Researcher: A methionine sits midway along a helix of our target, a glutathione-specific gamma-glutamylcyclotransferase from Protostomia, and a 77-residue minibinder is designed to cover it.

The target sequence: MWIFGYGSLIWKVDFPFKRKLVGYVKGYVRRFWQGSEDHRGVPGKPGRVVTLVKSDSPEDVVWGVAYEIHPEDEIMVRTHLDYREKGGYRSLAVQFNPVDNMHTPFFLDIYIGSNDNPFFLGPAGNDEIAYQISFAVGPSGSNADYLFELAKAMKSIAPQAEDSHLYDLERKVKQILKHSHTAVNSASSNMSKQALAL

The starting binder: MSLKRLKKIFEKFLKKLGFKNYEELFNLEFLGMRFFVFRDENGKYHIVFVPEEIAILFPLTKSLYERILKKYGGQSQ

Predicted starting complex, target first:
Amino acid sequence: MWIFGYGSLIWKVDFPFKRKLVGYVKGYVRRFWQGSEDHRGVPGKPGRVVTLVKSDSPEDVVWGVAYEIHPEDEIMVRTHLDYREKGGYRSLAVQFNPVDNMHTPFFLDIYIGSNDNPFFLGPAGNDEIAYQISFAVGPSGSNADYLFELAKAMKSIAPQAEDSHLYDLERKVKQILKHSHTAVNSASSNMSKQALAL
Amino acid sequence: MSLKRLKKIFEKFLKKLGFKNYEELFNLEFLGMRFFVFRDENGKYHIVFVPEEIAILFPLTKSLYERILKKYGGQSQ
Repeated sequence: MWIFGYGSLIWKVDFPFKRKLVGYVKGYVRRFWQGSEDHRGVPGKPGRVVTLVKSDSPEDVVWGVAYEIHPEDEIMVRTHLDYREKGGYRSLAVQFNPVDNMHTPFFLDIYIGSNDNPFFLGPAGNDEIAYQISFAVGPSGSNADYLFELAKAMKSIAPQAEDSHLYDLERKVKQILKHSHTAVNSASSNMSKQALAL
Repeated sequence: MSLKRLKKIFEKFLKKLGFKNYEELFNLEFLGMRFFVFRDENGKYHIVFVPEEIAILFPLTKSLYERILKKYGGQSQ
């Protein structure tokens, strides 16, 4: 059994695997349209994490990592993905295209959120998504850290990938956090100066 | 949750599904999840995930059971 990682599984895999291959799947795009109320946000203030969305363009690709699971681990790994990812994801078989020319394309399972799942937030403008990512925090840490780790992992495994949605969000969130940090520091400095003038 | 409480949930679940005279063989922990491995009265192997009031049962071939036993059968819980 092979599992395709296109989000946190690219840099944070906690299950045992036999080997991994870098490559891509066709006909999908990566979008921060899935809500996170339990990892990168809290109930009522969700973060945004990635899912795969079927594209109208068959030439669109999503880069990621395929993990081969040992047969004795398959039930437990699949149960982990089905249960611990809060449901709302379904598996389907797609063709995976290894970047390594020593391997031919093969079918594997991907886990994607259905559009009717309770955690699907759906499309929004990148400014709105970036604002939400900048300020959402959950038990796994900040939603901004999730985005930055994904962008970093993607630059490592597939520097050739354009993925304008991902890198536009990375740039916007960095700018938002820079301005918010600067504003907080300026306010604190002004308060400190006022206290000293007394 | 204690292993004792998880065993009670497992036993209640199997009774609800109509399993009789089954043999619990071992259990294992995988990524914070508890699984119970048992053999039914017909000699068929099964693995059960026991989260809460909902359990998930999977059939095992003898070959797959033996591979799981080899890798995980030494766990003390």

How do they meet?

Modeller: Every structure and outcome here is inferred from computation, not measured. That methionine is the target's Met76. The binder's sheet lies against it and the neighbouring Ile75, Thr79, His80 and Tyr83, and also reaches the target loop from Asp14 to Pro16. The binder's second helix meets the target's Pro71, Glu72 and Asp73.

Researcher: The first trial makes L31K, F49Y and R67E. Gain, loss or no change?

Modeller: A predicted loss. In a binder loop, Lys31 hydrogen-bonds to the backbone of the target's Asp14 but gives up the leucine's contact with Phe15. Binder Tyr49 keeps the phenylalanine's partners. Position 67 trades a salt bridge with the target's Glu72 for a nearby like charge, a plausible cause, though not an isolated one. The starting design stays.

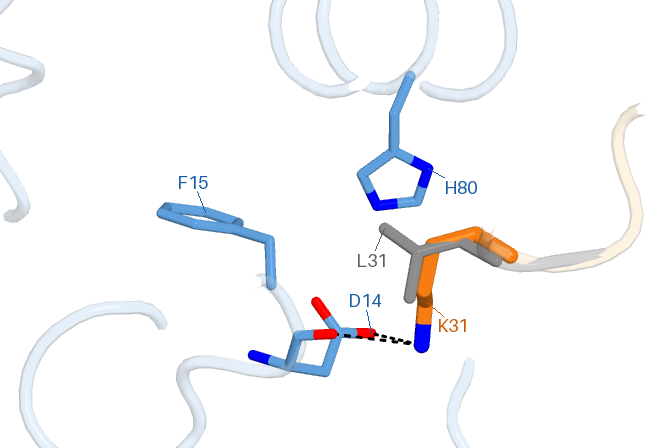
L31K beside the target's Asp14, Phe15 and His80, with the old side chain gray, the new one orange and target residues blue. Only one of the repeated predictions is pictured each time, with dashes for its possible hydrogen bonds; the text follows the consensus of the predictions, so the two can differ.

Researcher: In which direction do F49I and L64I push predicted binding?

Modeller: Downward. On the binder's third strand, Phe49 rests against the target's Thr79 and Tyr83, whereas the smaller isoleucine reaches only Thr79. Binder Ile64 settles against the target's Pro71, and binder Glu52 gains a hydrogen bond to Tyr83. Those additions may not repay the lost aromatic packing, and neither change is kept.

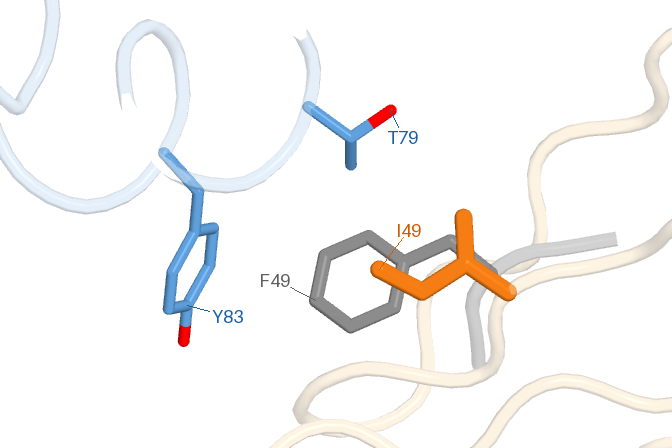
F49I with the target's Thr79 and Tyr83.

Researcher: Are L31F and Y72K expected to enhance or reduce affinity?

Modeller: Expected to reduce it greatly, with no reliable binding arrangement to inspect. In the starting design, binder Tyr72 hydrogen-bonds to the target's Asp73 while lying against Met76, a double role that a flexible lysine would struggle to fill. A bulkier residue at binder position 31 could also contribute.

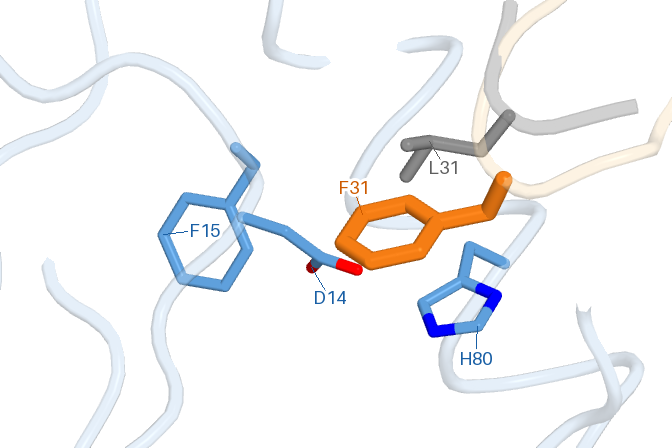
L31F near the target's Asp14, Phe15 and His80.

Researcher: With F30Y, L31A and L60I, would the complex be more or less stable?

Modeller: Less stable, by prediction. Binder Tyr30 keeps the phenylalanine's contacts with the target's Pro16, Met76 and Val77, but brings a hydroxyl into nonpolar surroundings. Binder Ala31 retains His80 and falls short of Asp14 and Phe15. Binder position 60 only grazes the target's Ile75 either way, and binder Leu28 slips off Met76. Blame cannot be assigned to one change.

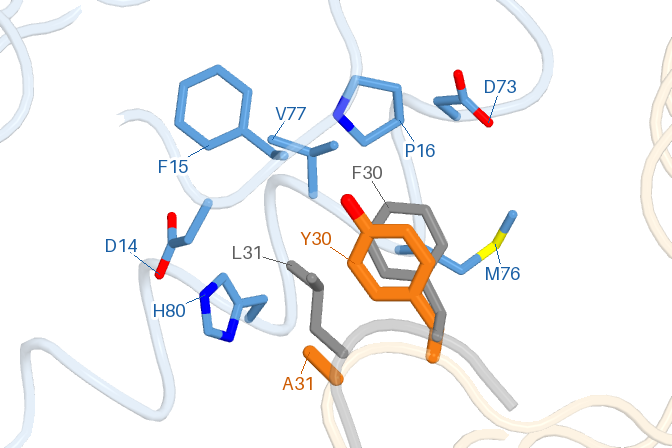
F30Y and L31A among target residues including Phe15, Pro16, Met76, Val77 and His80.

Researcher: Gain or loss from M33F, F49L and Y72N?

Modeller: A large predicted loss, and the binder's placement becomes uncertain. These changes replace the binder methionine that lies on the target's Thr79 and His80, remove the ring beside Tyr83, and shorten binder Tyr72. Asparagine can hydrogen-bond, but probably cannot both reach the target's Asp73 and cover Met76.

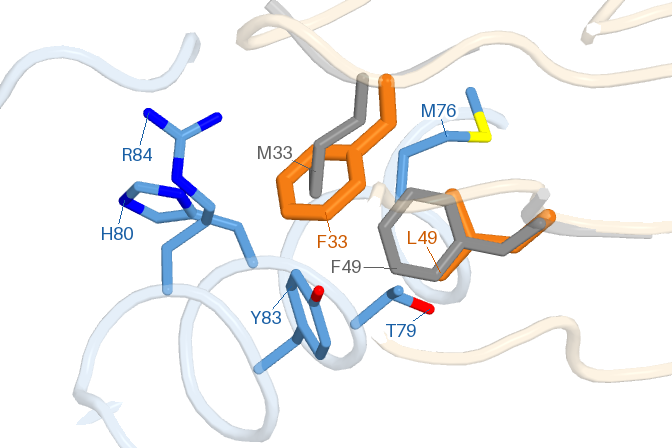
M33F and F49L laid onto the earlier design's pose, near the target's Met76, Thr79, His80 and Tyr83.

Researcher: Which way do P51K, E52I and Y72N move binding?

Modeller: Sharply downward in the prediction, with no dependable pose. Binder Pro51 only brushes the target's Tyr83, and Glu52 has no lasting contact in the starting design. That points suspicion at the loss of binder Tyr72, although the other changes could disturb the end of their strand.

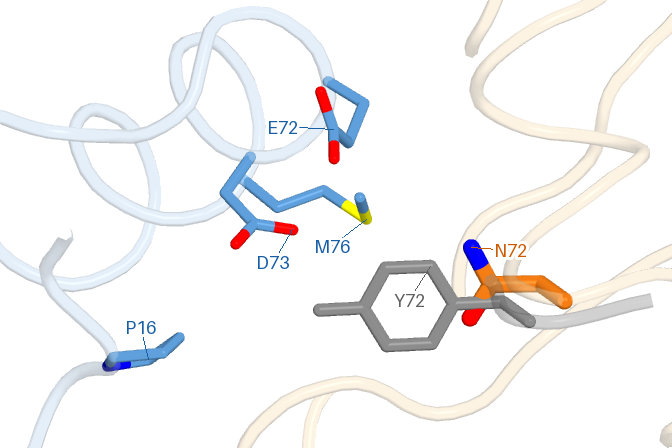
Y72N with the target's Pro16, Glu72, Asp73 and Met76.

Researcher: Should F49V, P59L and L64I enhance or reduce affinity?

Modeller: They are expected to reduce it greatly, leaving the docking unresolved. Valine at binder position 49 offers little surface for the target's Thr79 and Tyr83. Binder Pro59 and Leu64 only skim the target, but the proline may help shape the fourth strand. The starting design remains the best design so far.

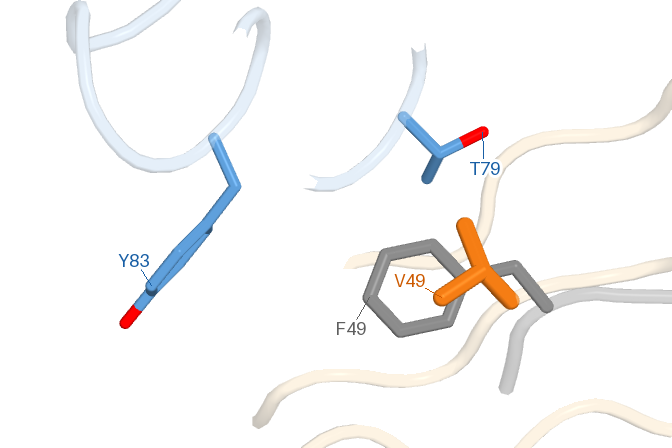
F49V with the target's Thr79 and Tyr83.

Researcher: Would L31I, F49W and E52Q make the complex more or less stable?

Modeller: About equally stable, as modelled. Binder Ile31 holds the target's Phe15 and His80 while letting go of Asp14. Binder Trp49 covers Thr79 and Tyr83 as phenylalanine does, so a larger ring seems to fit. Binder Gln52 stays unengaged. None is carried forward.

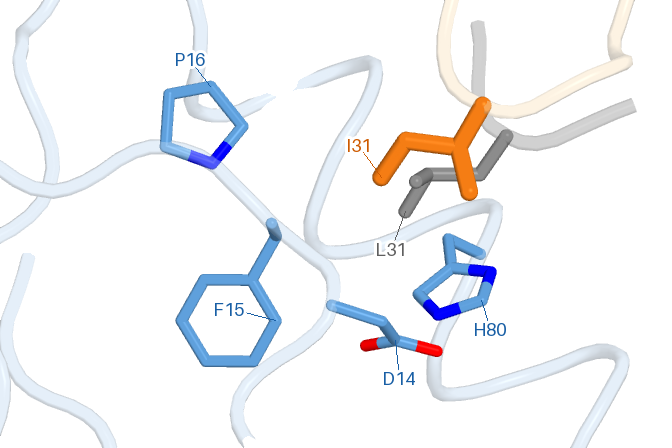
L31I beside the target's Asp14, Phe15, Pro16 and His80.

Researcher: Gain, loss or no change from L64I and L69K?

Modeller: Essentially no predicted change. Both sit in the binder's second helix. Ile64 turns a glancing touch on the target's Pro71 into packing, and position 69 makes no sustained contact before or after. Binder Ile47 also picks up the target's Met76, but the added contacts bring no evident benefit.

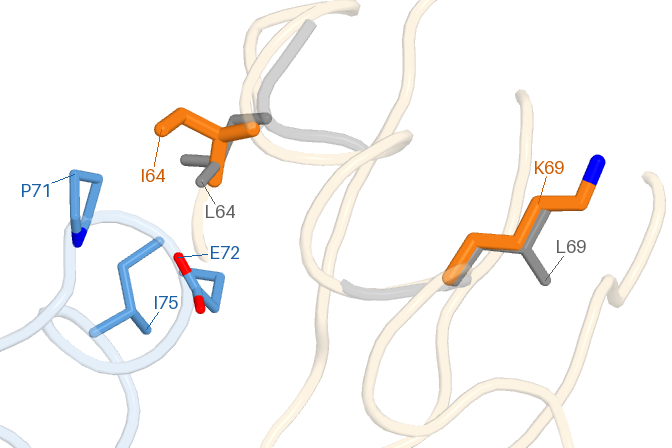
L64I and L69K with the target's Pro71, Glu72 and Ile75.

Researcher: In which direction do L28Q and S63K push binding?

Modeller: Nowhere; the prediction stays put. On the binder's first strand, Gln28 loses the leucine's contact with the target's Met76, while position 63 stays off the interface. Binder Phe49 shifts from Tyr83 toward Ile75 and Met76, binder Glu52 hydrogen-bonds to Tyr83, and binder Phe35 and Ile47 release Thr79 and Ile75 respectively. The exchanges may cancel, and Leu28 looks dispensable.

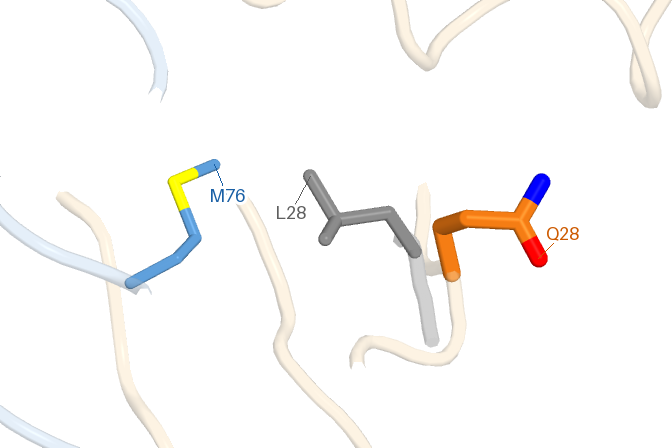
L28Q beside the target's Met76.

Researcher: Are P51V and E52D expected to enhance or reduce affinity?

Modeller: Expected to enhance it. At the end of the binder's third strand, Val51 sits against the target's Tyr83, which proline only brushes. Valine suits a strand and offers a nonpolar surface to the ring. In the adjoining loop, Asp52 comes just within reach of Tyr83. Their shares cannot be separated, and both are carried forward in the best design so far.

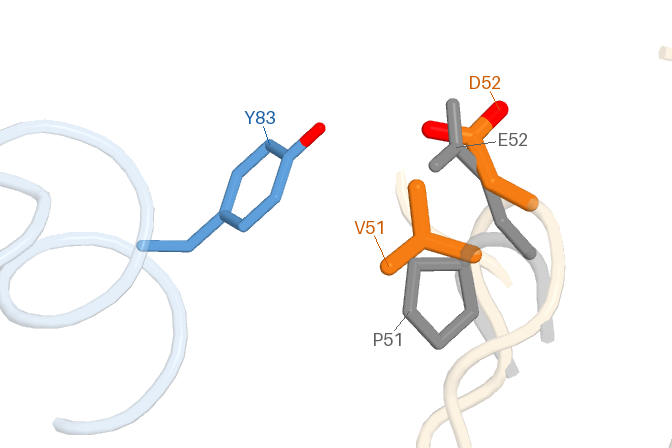
P51V and E52D with the target's Tyr83.

Researcher: If K71M and Y72M go into that design, is the complex more or less stable?

Modeller: Much less stable in the prediction, with no trustworthy pose. Binder Lys71 forms salt bridges with the target's Glu72 and Asp73, and binder Tyr72 hydrogen-bonds to Asp73. Methionines supply neither the charge nor the hydroxyl, presumably leaving this acidic patch poorly matched.

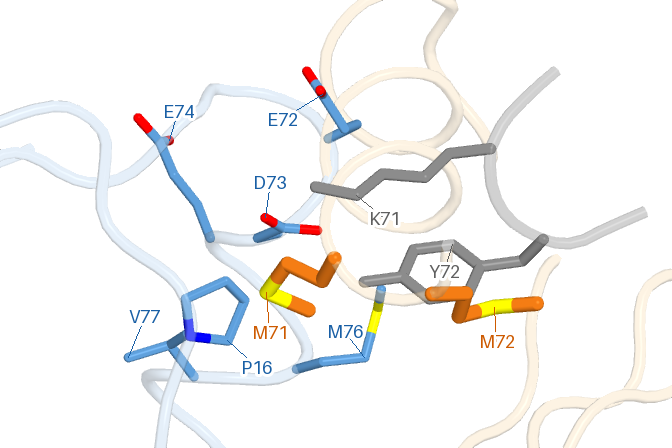
K71M and Y72M laid onto the earlier design's pose, near target residues including Glu72, Asp73 and Met76.

Researcher: Gain or loss from M1P, K8E and I56F?

Modeller: Neither, by prediction. They sit at the binder's N-terminus, in its first helix and on its fourth strand. None holds a contact with the target before or after, which fits the flat outcome, and none is kept.

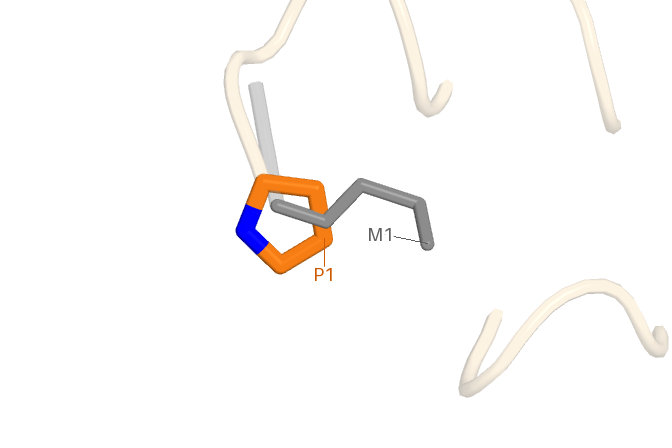
M1P, with no target residue close enough to draw.

Researcher: Which way do L64I and I68L push binding?

Modeller: Predicted binding stays about level. Binder Ile64 rests on the target's Pro71 and Glu72, and binder Leu68 keeps the isoleucine's contact with Glu72. Binder Arg67 moves its packing from Pro71 to Glu72, and binder Ile47 adds Met76. Swapping these similar side chains seems mostly to redistribute contacts.

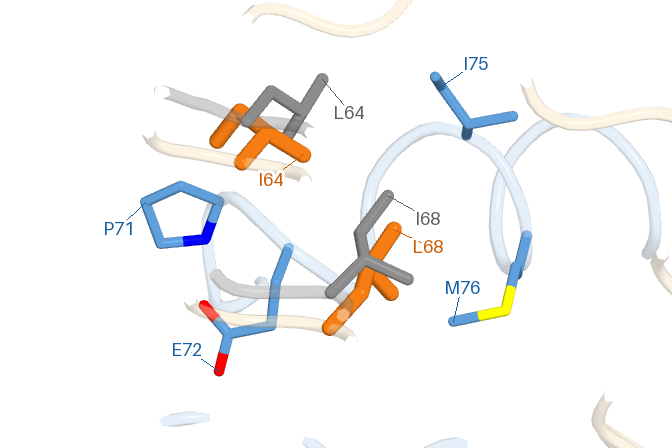
L64I and I68L with the target's Pro71, Glu72, Ile75 and Met76.

Researcher: Are F35V, F49I and I56F expected to enhance or reduce affinity?

Modeller: Expected to enhance it. Binder Val35 keeps the target's Met76 but releases Thr79. Binder Ile49 leaves Tyr83 and lies against Ile75, Met76 and Thr79, while binder Phe56 now covers Thr79 and Tyr83. Binder Asp52 both packs against and hydrogen-bonds to Tyr83, and binder Met33 gains Met76 as Leu28 loses it.

Researcher: Why would that differ from the earlier trials with F49I and I56F?

Modeller: Probably because the changes cooperate. Smaller side chains at binder positions 35 and 49 may make room for Phe56, which replaces the aromatic contact that Ile49 cannot supply. No trial isolates their contributions. All three join Val51 and Asp52 in the best design so far.

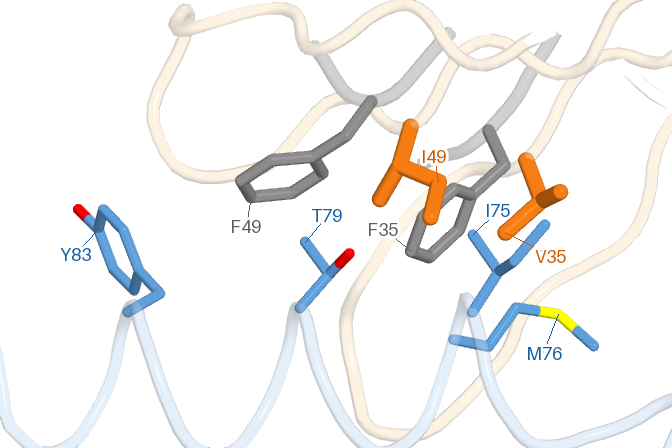
F49I and F35V with the target's Ile75, Met76, Thr79 and Tyr83.

Researcher: Would N42K and K70A make that complex more or less stable?

Modeller: About equally stable, as computed. Binder position 42 is in a loop and position 70 in the second helix, and neither engages the target before or after. Moving a positive charge between them appears to matter little.

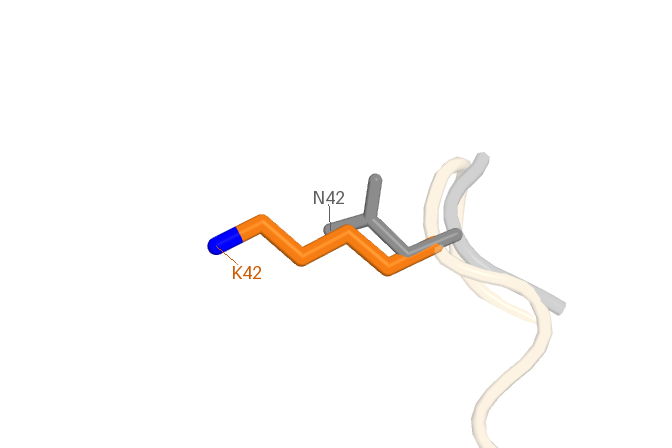
N42K, with no target residue near enough to show.

Researcher: Gain, loss or no change from L31A and L64I?

Modeller: No appreciable predicted change. Binder Ala31 keeps only the target's His80, but binder Phe30 picks up Phe15, perhaps compensating. Binder Ile64 meets the target's Pro71, with binder Ile47 adding Met76 and Arg67 packing against Glu72. Alanine at 31 is tolerated in this setting, but neither change is kept.

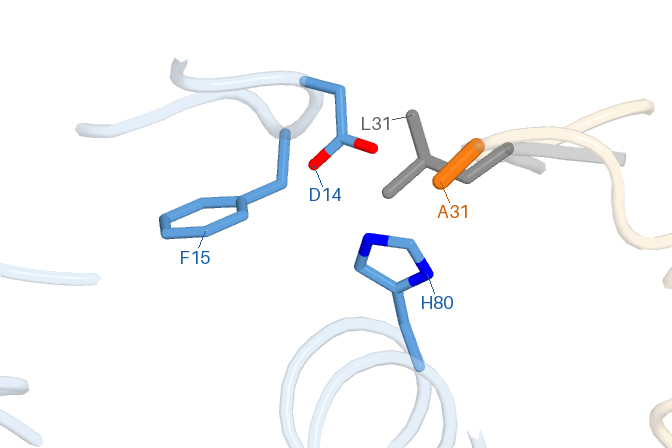
L31A with the target's Asp14, Phe15 and His80.

Researcher: Which design is best overall?

Modeller: The one carrying F35V, F49I, P51V, E52D and I56F. It is predicted to bind far better than the starting design, with a confidently modelled interface.

Its sequence: MSLKRLKKIFEKFLKKLGFKNYEELFNLEFLGMRVFVFRDENGKYHIVIVVDEIAFLFPLTKSLYERILKKYGGQSQ

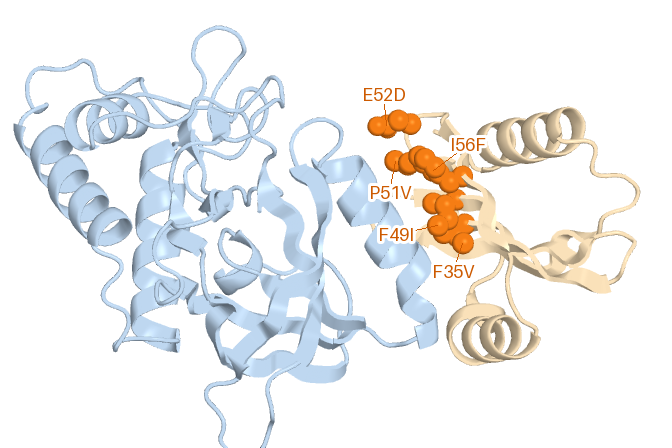
The final complex, with the target pale blue, the binder pale orange and side chains that differ from the start as orange spheres.

Researcher: What does this target want from a binder?

Modeller: The predictions favor a nonpolar sheet face over the target's Ile75, Met76 and Thr79, supplied by binder Phe30, Met33, Val35, Ile47, Ile49 and Phe58, with Leu31 reaching Phe15 and His80. At the target's Tyr83, they favor an aromatic neighbour, here binder Phe56, with Val51 alongside and Asp52 as a hydrogen-bond partner.

At the target's acidic Glu72 and Asp73, they favor positive residues at binder positions 67 and 71, and tyrosine at 72 to link Asp73 with Met76. Every trial replacing that tyrosine brings a large predicted loss, though always alongside other changes. They argue against a negative charge facing the target's Glu72, and against shrinking binder position 49 unless another ring takes over at Tyr83.